# Reading a nanobody interface on RelE

The nanobody covers a surface of the bacterial mRNA interferase RelE where a strand edge lies beside helices bearing aromatic and positively charged side chains. All structures and binding effects here are predictions from computer-built interfaces, not measurements.

RelE sequence: MGYTIKFSAHAARSFRKLPRQIQVRLYAAIEPLKDDPRLPGSEKLKGSNNAYRVRVGDYRVLYEIMDDELVVYIIETGHRREVYRS

Starting nanobody: DVQLVESGGGLVQPGGSLRLSCAASGFTSSIFVMGWFRQAPGKEREFIGAIFVPISAPYYEVSEKGRFTISRDNSKNTLYLQMNSLRPEDTAVYYCAAETLSGPDGDYDYWGQGTLVTVSS

The two are predicted to dock like this:
Amino acid sequence: MGYTIKFSAHAARSFRKLPRQIQVRLYAAIEPLKDDPRLPGSEKLKGSNNAYRVRVGDYRVLYEIMDDELVVYIIETGHRREVYRS
Amino acid sequence: DVQLVESGGGLVQPGGSLRLSCAASGFTSSIFVMGWFRQAPGKEREFIGAIFVPISAPYYEVSEKGRFTISRDNSKNTLYLQMNSLRPEDTAVYYCAAETLSGPDGDYDYWGQGTLVTVSS
């Protein structure tokens, strides 16, 4: 039984502004989260119970795992400088 | 050649439900995003939500209250909008739209002709 991927409105807007080449690379990193949202390439964020990050070159995807709903909720996408802001 | 055809609209009572369908055909370029919009008489077209097709990941306009669900059947190349707890203010023409790989980034290249939803007692 796999997870469903959902985007916040904010993350979706940021994602759509990325170059198509980057969007394709991020899709390849996000798709496996459906089967295992805690992949070896993901990092649990310090000070959070359920937030994680995956790196793809200079880009980051931040997400929350909702195990009860079987949902991976993408909360932020973008270049590492913008994703690290406050 | 390239078509998006909406269906499933009609008259429904307040509190009711409808499921809209959007059949996509004739596309030669990869579809990246499919979305739902609506336009009530005298109002601007309003974004409801969309799905990132390659990963089947939906997202919704910030003001959306969780009454609508977007899904897609890849085998039939069909997008769905499940609308629950309908209210008179949901009365509008509902449009399906698609953004393809060959189109401008962030813009929808193709639009359906719309299906009318009327919510009235």

Numbering runs sequentially along each chain, not by an antibody scheme. Target residues are introduced as RelE's, and all others belong to the nanobody. Its CDR2 loop covers RelE Phe7, Phe15 and Tyr27, while CDR3 meets RelE Arg16 and Arg20. Each design is made from, and compared with, the incumbent, the best so far.

## Design 1: F32L, A57Y, T100Y, D107Y

Phe32 and the Thr100 backbone contact RelE Arg20, Ala57 rests on RelE Ile5 and Phe7, and Asp107 grazes RelE Arg16. Replacing all four brings a large predicted loss. No reliable pose emerges; tyrosine may be too bulky at 57, but no replacement is isolated.

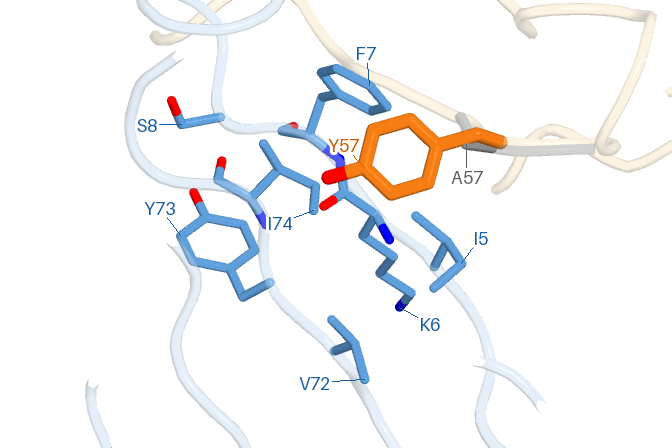
A57Y overlaid on the earlier pose, with the old side chain gray, the new one orange and RelE residues, including Ile5 and Phe7, blue. Dashes in these pictures mark polar contacts in a single prediction; the text goes by what most predictions agree on, which may be fewer bonds.

## Design 2: I55M, S56L, A57V, D105T

Ile55 lies against RelE Phe7, Tyr27 and Glu31, Ser56 skims the target, Ala57 meets the strand, and Asp105 forms a salt bridge with RelE Arg20. The result is a predicted loss. Met55 gives up RelE Glu31, the salt bridge becomes a hydrogen bond, and Phe32 and Pro58 lose their contacts, suggesting that the loops shift.

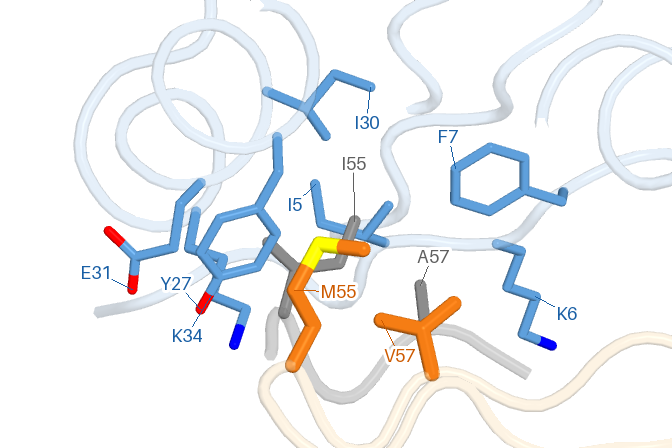
I55M and A57V near RelE Ile5, Phe7 and Tyr27.

## Design 3: Y59G, T100Y, G103W

Tyr59 covers RelE Phe7 and Ala12 and hydrogen-bonds to RelE Arg16; the Thr100 and Gly103 backbones bond to RelE Arg20. A large predicted loss follows, with no dependable pose. Removing the ring or crowding CDR3 could each contribute.

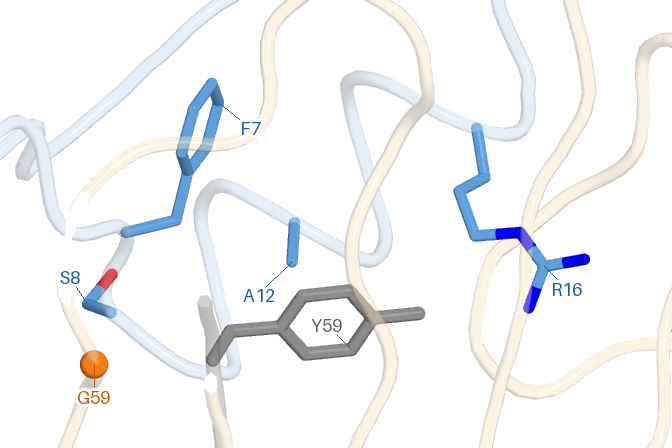
Y59G overlaid on the earlier pose, beside RelE Phe7, Ala12 and Arg16.

## Design 4: F32Y

Phe32, in CDR1, leans on RelE Arg20. Adding one hydroxyl causes a large predicted loss and leaves the nanobody's placement uncertain. Perhaps the longer ring's polar tip finds no room or bonding partner.

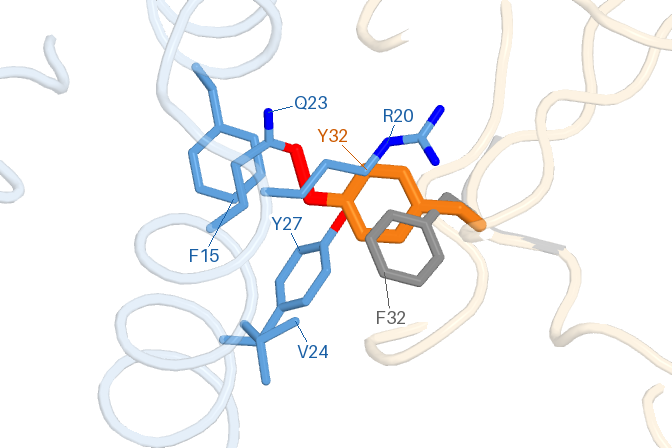
F32Y near RelE Arg20, Gln23 and Tyr27.

## Design 5: D105P

Asp105, in CDR3, pairs its charge with RelE Arg20. Proline yields a large predicted gain, and this design becomes the incumbent. Pro105 lies against the same arginine, so close packing may be worth more here than an exposed salt bridge. Proline may also steady the loop.

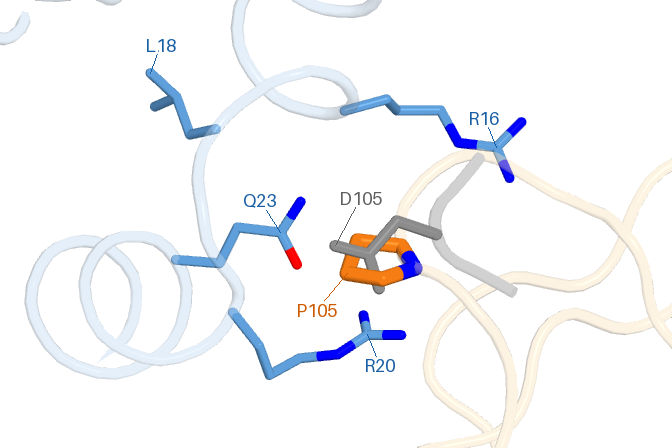
D105P beside RelE Leu18, Arg20 and Gln23.

## Design 6: V33L, Y59V, T100A

Val33 touches RelE Arg16, Tyr59 covers RelE Phe7 and Ala12, and the Thr100 backbone bonds to RelE Arg20. The predicted loss is large, and no trustworthy pose remains. As in design 3, removing Tyr59 is a plausible but unisolated cause.

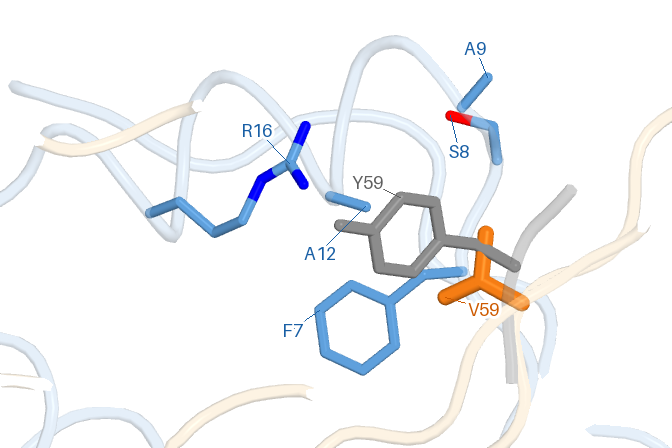
Y59V near RelE Phe7, Ala12 and Arg16.

## Design 7: F32N, F52I, I55W, L101F

Phe32 and Leu101 rest on RelE Arg20, while Phe52 and Ile55 cover the aromatic patch. Together the replacements produce a large predicted loss. New hydrogen bonds appear, including Asn32 to RelE Tyr27 and Trp55 to RelE Glu31. However, Ile52 keeps only RelE Phe7 and Ala12, and Ala57 and Pro58 lose their strand packing, which probably outweighs the additions.

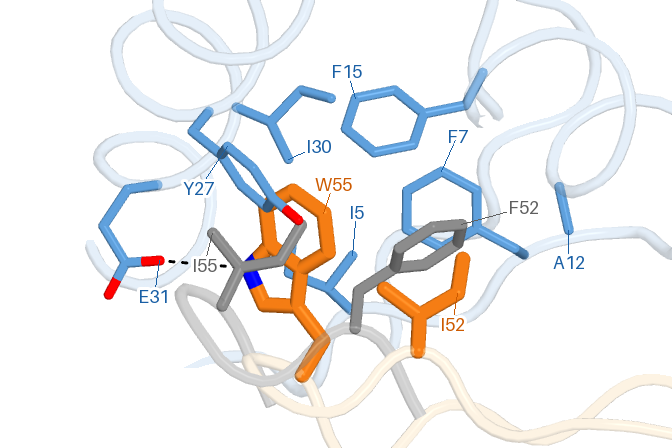
I55W and F52I among RelE Phe7, Phe15, Tyr27 and Glu31.

## Design 8: I55Y, A57V, P104D, P105W

Ile55 and Ala57 share RelE Phe7; Pro105 presses on RelE Arg20, which Pro104 only brushes. This combination suffers a large predicted loss. Without a credible pose, crowding by the larger side chains remains a guess.

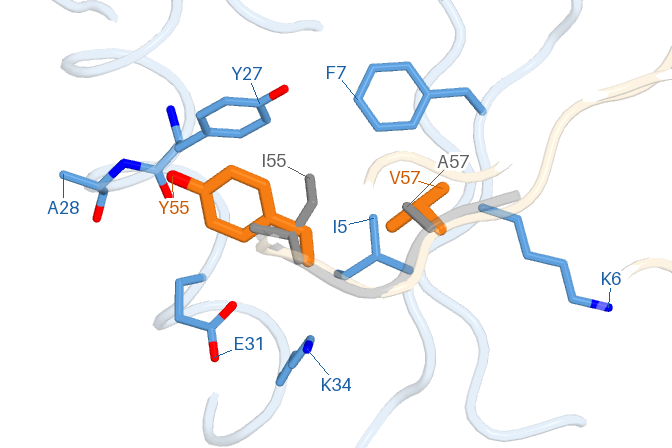
I55Y and A57V overlaid on the earlier pose, near RelE Ile5, Phe7 and Tyr27.

## Design 9: D107W

Asp107 sits at the fringe, just reaching RelE Arg16. Tryptophan gives a predicted loss. Its contact is equally faint, so contacts do not explain the result; negative charge near the arginine may help at a distance.

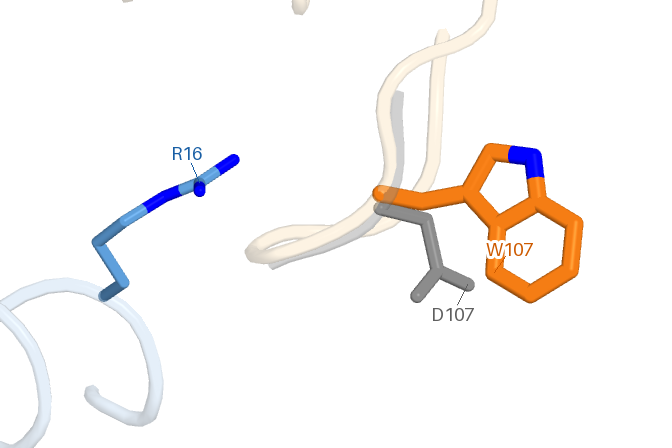
D107W beside RelE Arg16.

## Design 10: E99D, P105A, G106S

Glu99 forms salt bridges with RelE Arg16 and Arg20; Gly106 skims the former and Pro105 rests on the latter. A predicted loss results. Asp99 keeps both bridges and the Asp107 backbone gains a bond to RelE Arg16, but Ala105 makes only glancing contacts. Reduced packing may be the cost.

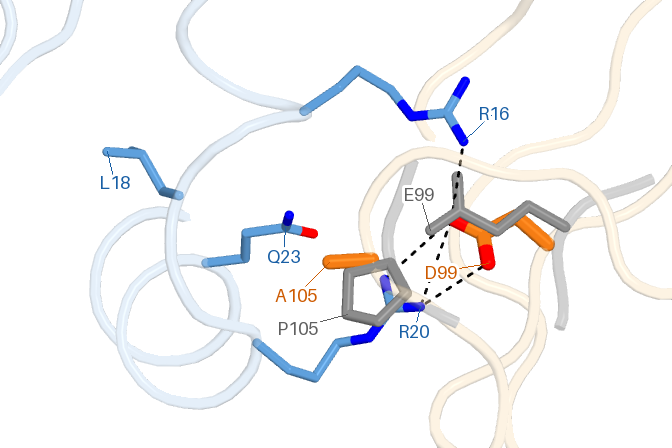
E99D and P105A around RelE Arg16 and Arg20.

## Design 11: F52T

Phe52 nestles among RelE Phe7, Ala12, Phe15, Arg16 and Tyr27. With threonine comes a large predicted loss and no settled pose. A small polar side chain probably cannot fill this mostly hydrophobic site.

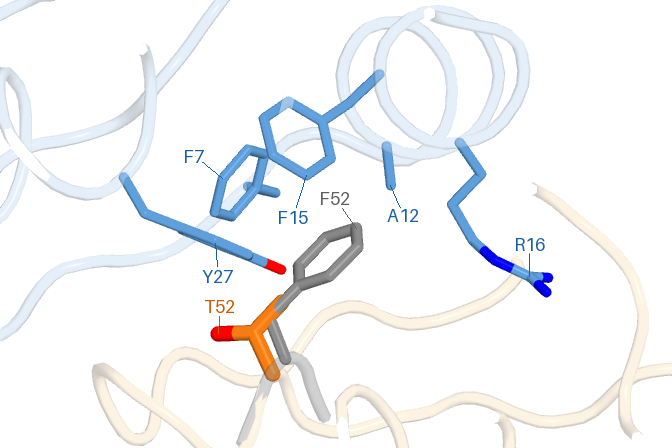
F52T among RelE Phe7, Phe15 and Tyr27.

## Design 12: P58T, G103A, D107E

Pro58 touches RelE Lys6 and bonds backbone to backbone with RelE Phe7. The Gly103 backbone bonds to RelE Arg20, and Asp107 grazes RelE Arg16. A predicted gain makes this design the incumbent. Ala103 and Glu107 preserve the earlier contacts, while Thr58 trades the lysine contact for a second backbone bond, to RelE Ile5. Unlike proline, threonine has a backbone NH to offer the strand edge, a likely though unisolated reason.

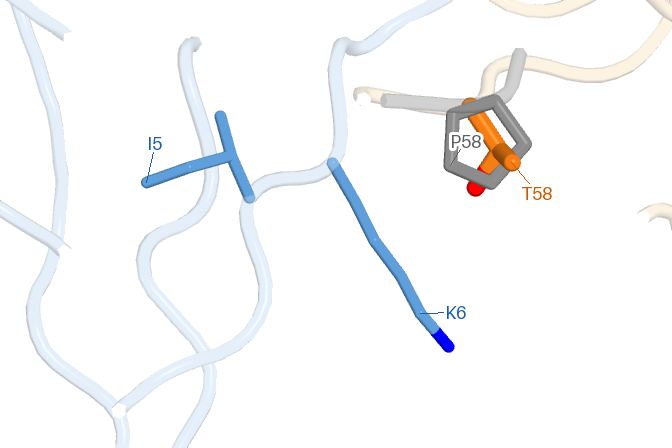
P58T alongside RelE Ile5 and Lys6.

## Design 13: I55Y, A57M, Y108Q

Ile55 spans RelE Phe7 and the neighbouring helix, Ala57 meets the strand, and Tyr108 both covers and hydrogen-bonds to RelE Arg16. The outcome is a large predicted loss, with the pose unresolved. Enlarging 55 and 57 may overfill the interface, although losing the ring at 108 could also matter.

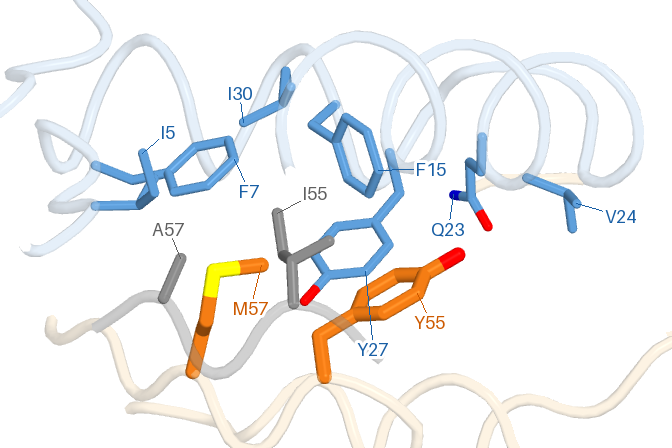
I55Y and A57M near RelE Ile5, Phe7 and Tyr27.

## Design 14: T100Q, L101Y, P105K

Leu101 and Pro105 lie against RelE Arg20, which Thr100 now scarcely reaches. These replacements amount to a predicted loss. The Gln100 and Tyr101 backbones bond to that arginine, and Lys105 stretches along RelE Lys17 to Arg20, but Val33 loses RelE Arg16 and Ile55 loses RelE Ile30. Those losses, or added positive charge near a basic surface, may be responsible.

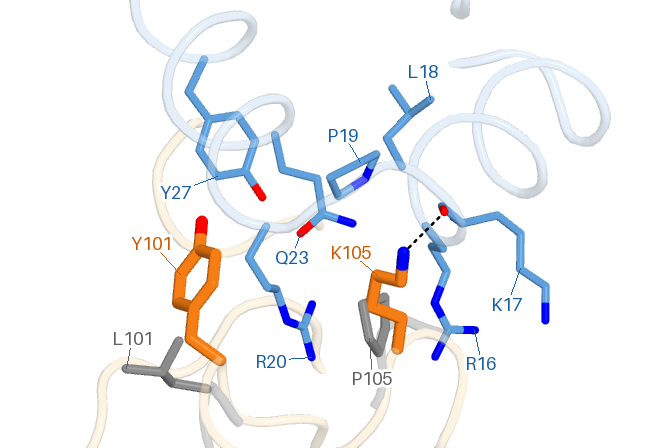
P105K and L101Y near RelE Lys17, Pro19 and Arg20.

## Design 15: F52H

Phe52 touches all three rings of the aromatic patch, plus RelE Ala12 and Arg16. Histidine incurs a large predicted loss. It hydrogen-bonds to RelE Tyr27 but leaves the alanine and arginine, and Thr58 loses its bond to RelE Ile5. As with threonine and isoleucine, the site seems to miss a large nonpolar ring.

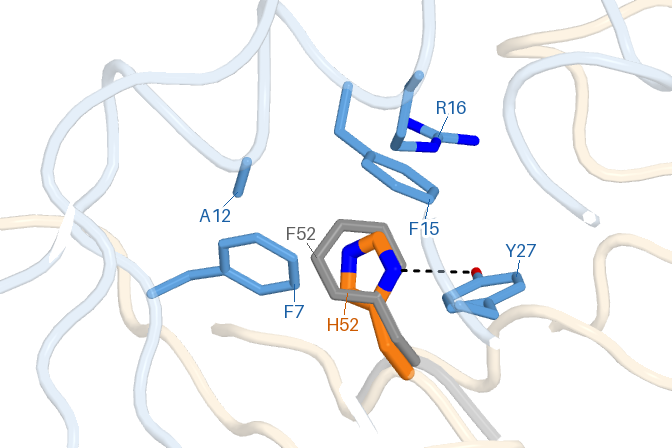
F52H among RelE Phe7, Phe15 and Tyr27.

## Design 16: F32L, A103S, P105E, Y108F

Phe32, Pro105 and the Ala103 backbone contact RelE Arg20, while Tyr108 covers and bonds to RelE Arg16. The design earns a predicted gain and takes over as incumbent. Leu32 and Ser103 keep the earlier contacts. Glu105 lies along RelE Lys17 and Arg20, bonding to the latter's backbone. Phe108 keeps only the packing, while the Gly106 backbone gains a bond to RelE Arg16. Glutamate's reach and charge plausibly suit this basic patch, but credit cannot be divided.

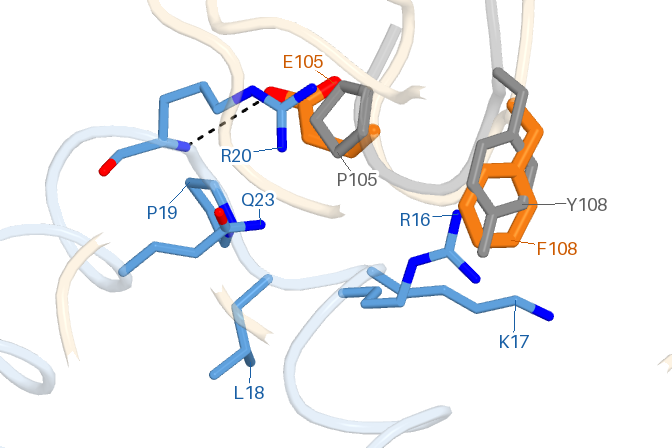
P105E and Y108F beside RelE Arg16, Lys17 and Arg20.

## Design 17: A57W, Y59M, E99Y

Ala57 and Tyr59 flank RelE Phe7, and Glu99 bridges RelE Arg16 and Arg20. Changing them leads to a large predicted loss and no convincing pose. Bulk at 57, the missing ring at 59 and the lost charge at 99 are all possible causes.

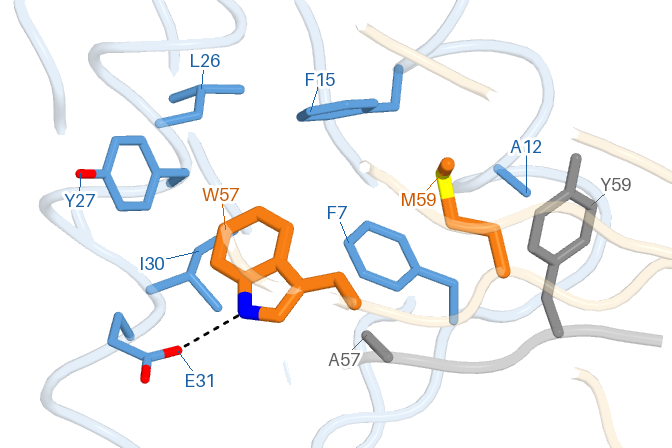
A57W and Y59M near RelE Phe7, Ala12 and Tyr27.

## The final design

Design 16 is the best overall, a large predicted gain over the start. It carries F32L, P58T, G103S, D105E, D107E and Y108F.

Final nanobody: DVQLVESGGGLVQPGGSLRLSCAASGFTSSILVMGWFRQAPGKEREFIGAIFVPISATYYEVSEKGRFTISRDNSKNTLYLQMNSLRPEDTAVYYCAAETLSSPEGEFDYWGQGTLVTVSS

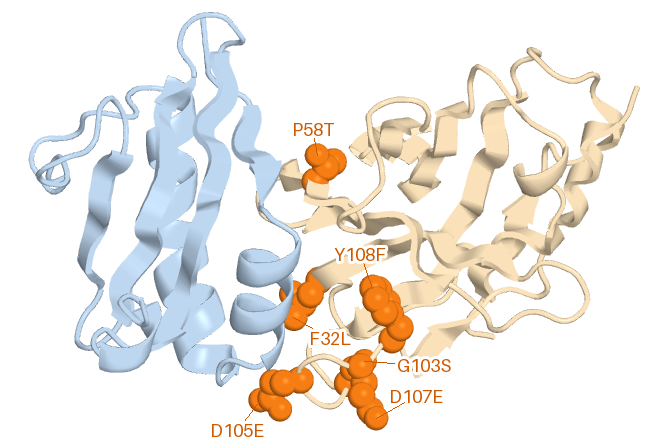
The final complex, with RelE pale blue, the nanobody pale orange and side chains that differ from the start as orange spheres.

## What RelE wants from a binder

On the aromatic patch and strand, the predictions favor a closely fitting CDR2. The evidence is clearest for phenylalanine at 52. Combined replacements also suggest keeping isoleucine at 55, a small residue at 57, tyrosine at 59 and a residue with a free backbone NH at 58.

Around RelE Arg16 and Arg20, they favor an acid at 99, backbone hydrogen bonds from CDR3, and nonpolar packing from Val33, Leu101, leucine or phenylalanine at 32, and a ring at 108. Proline or glutamate suits 105, and an acid suits 107.

They disfavor tyrosine at 32, smaller or polar residues at 52, tryptophan at 107 and, less certainly, bulk at 55 and 57 or positive charge at 105. New contacts do not ensure a predicted gain when existing packing is given up.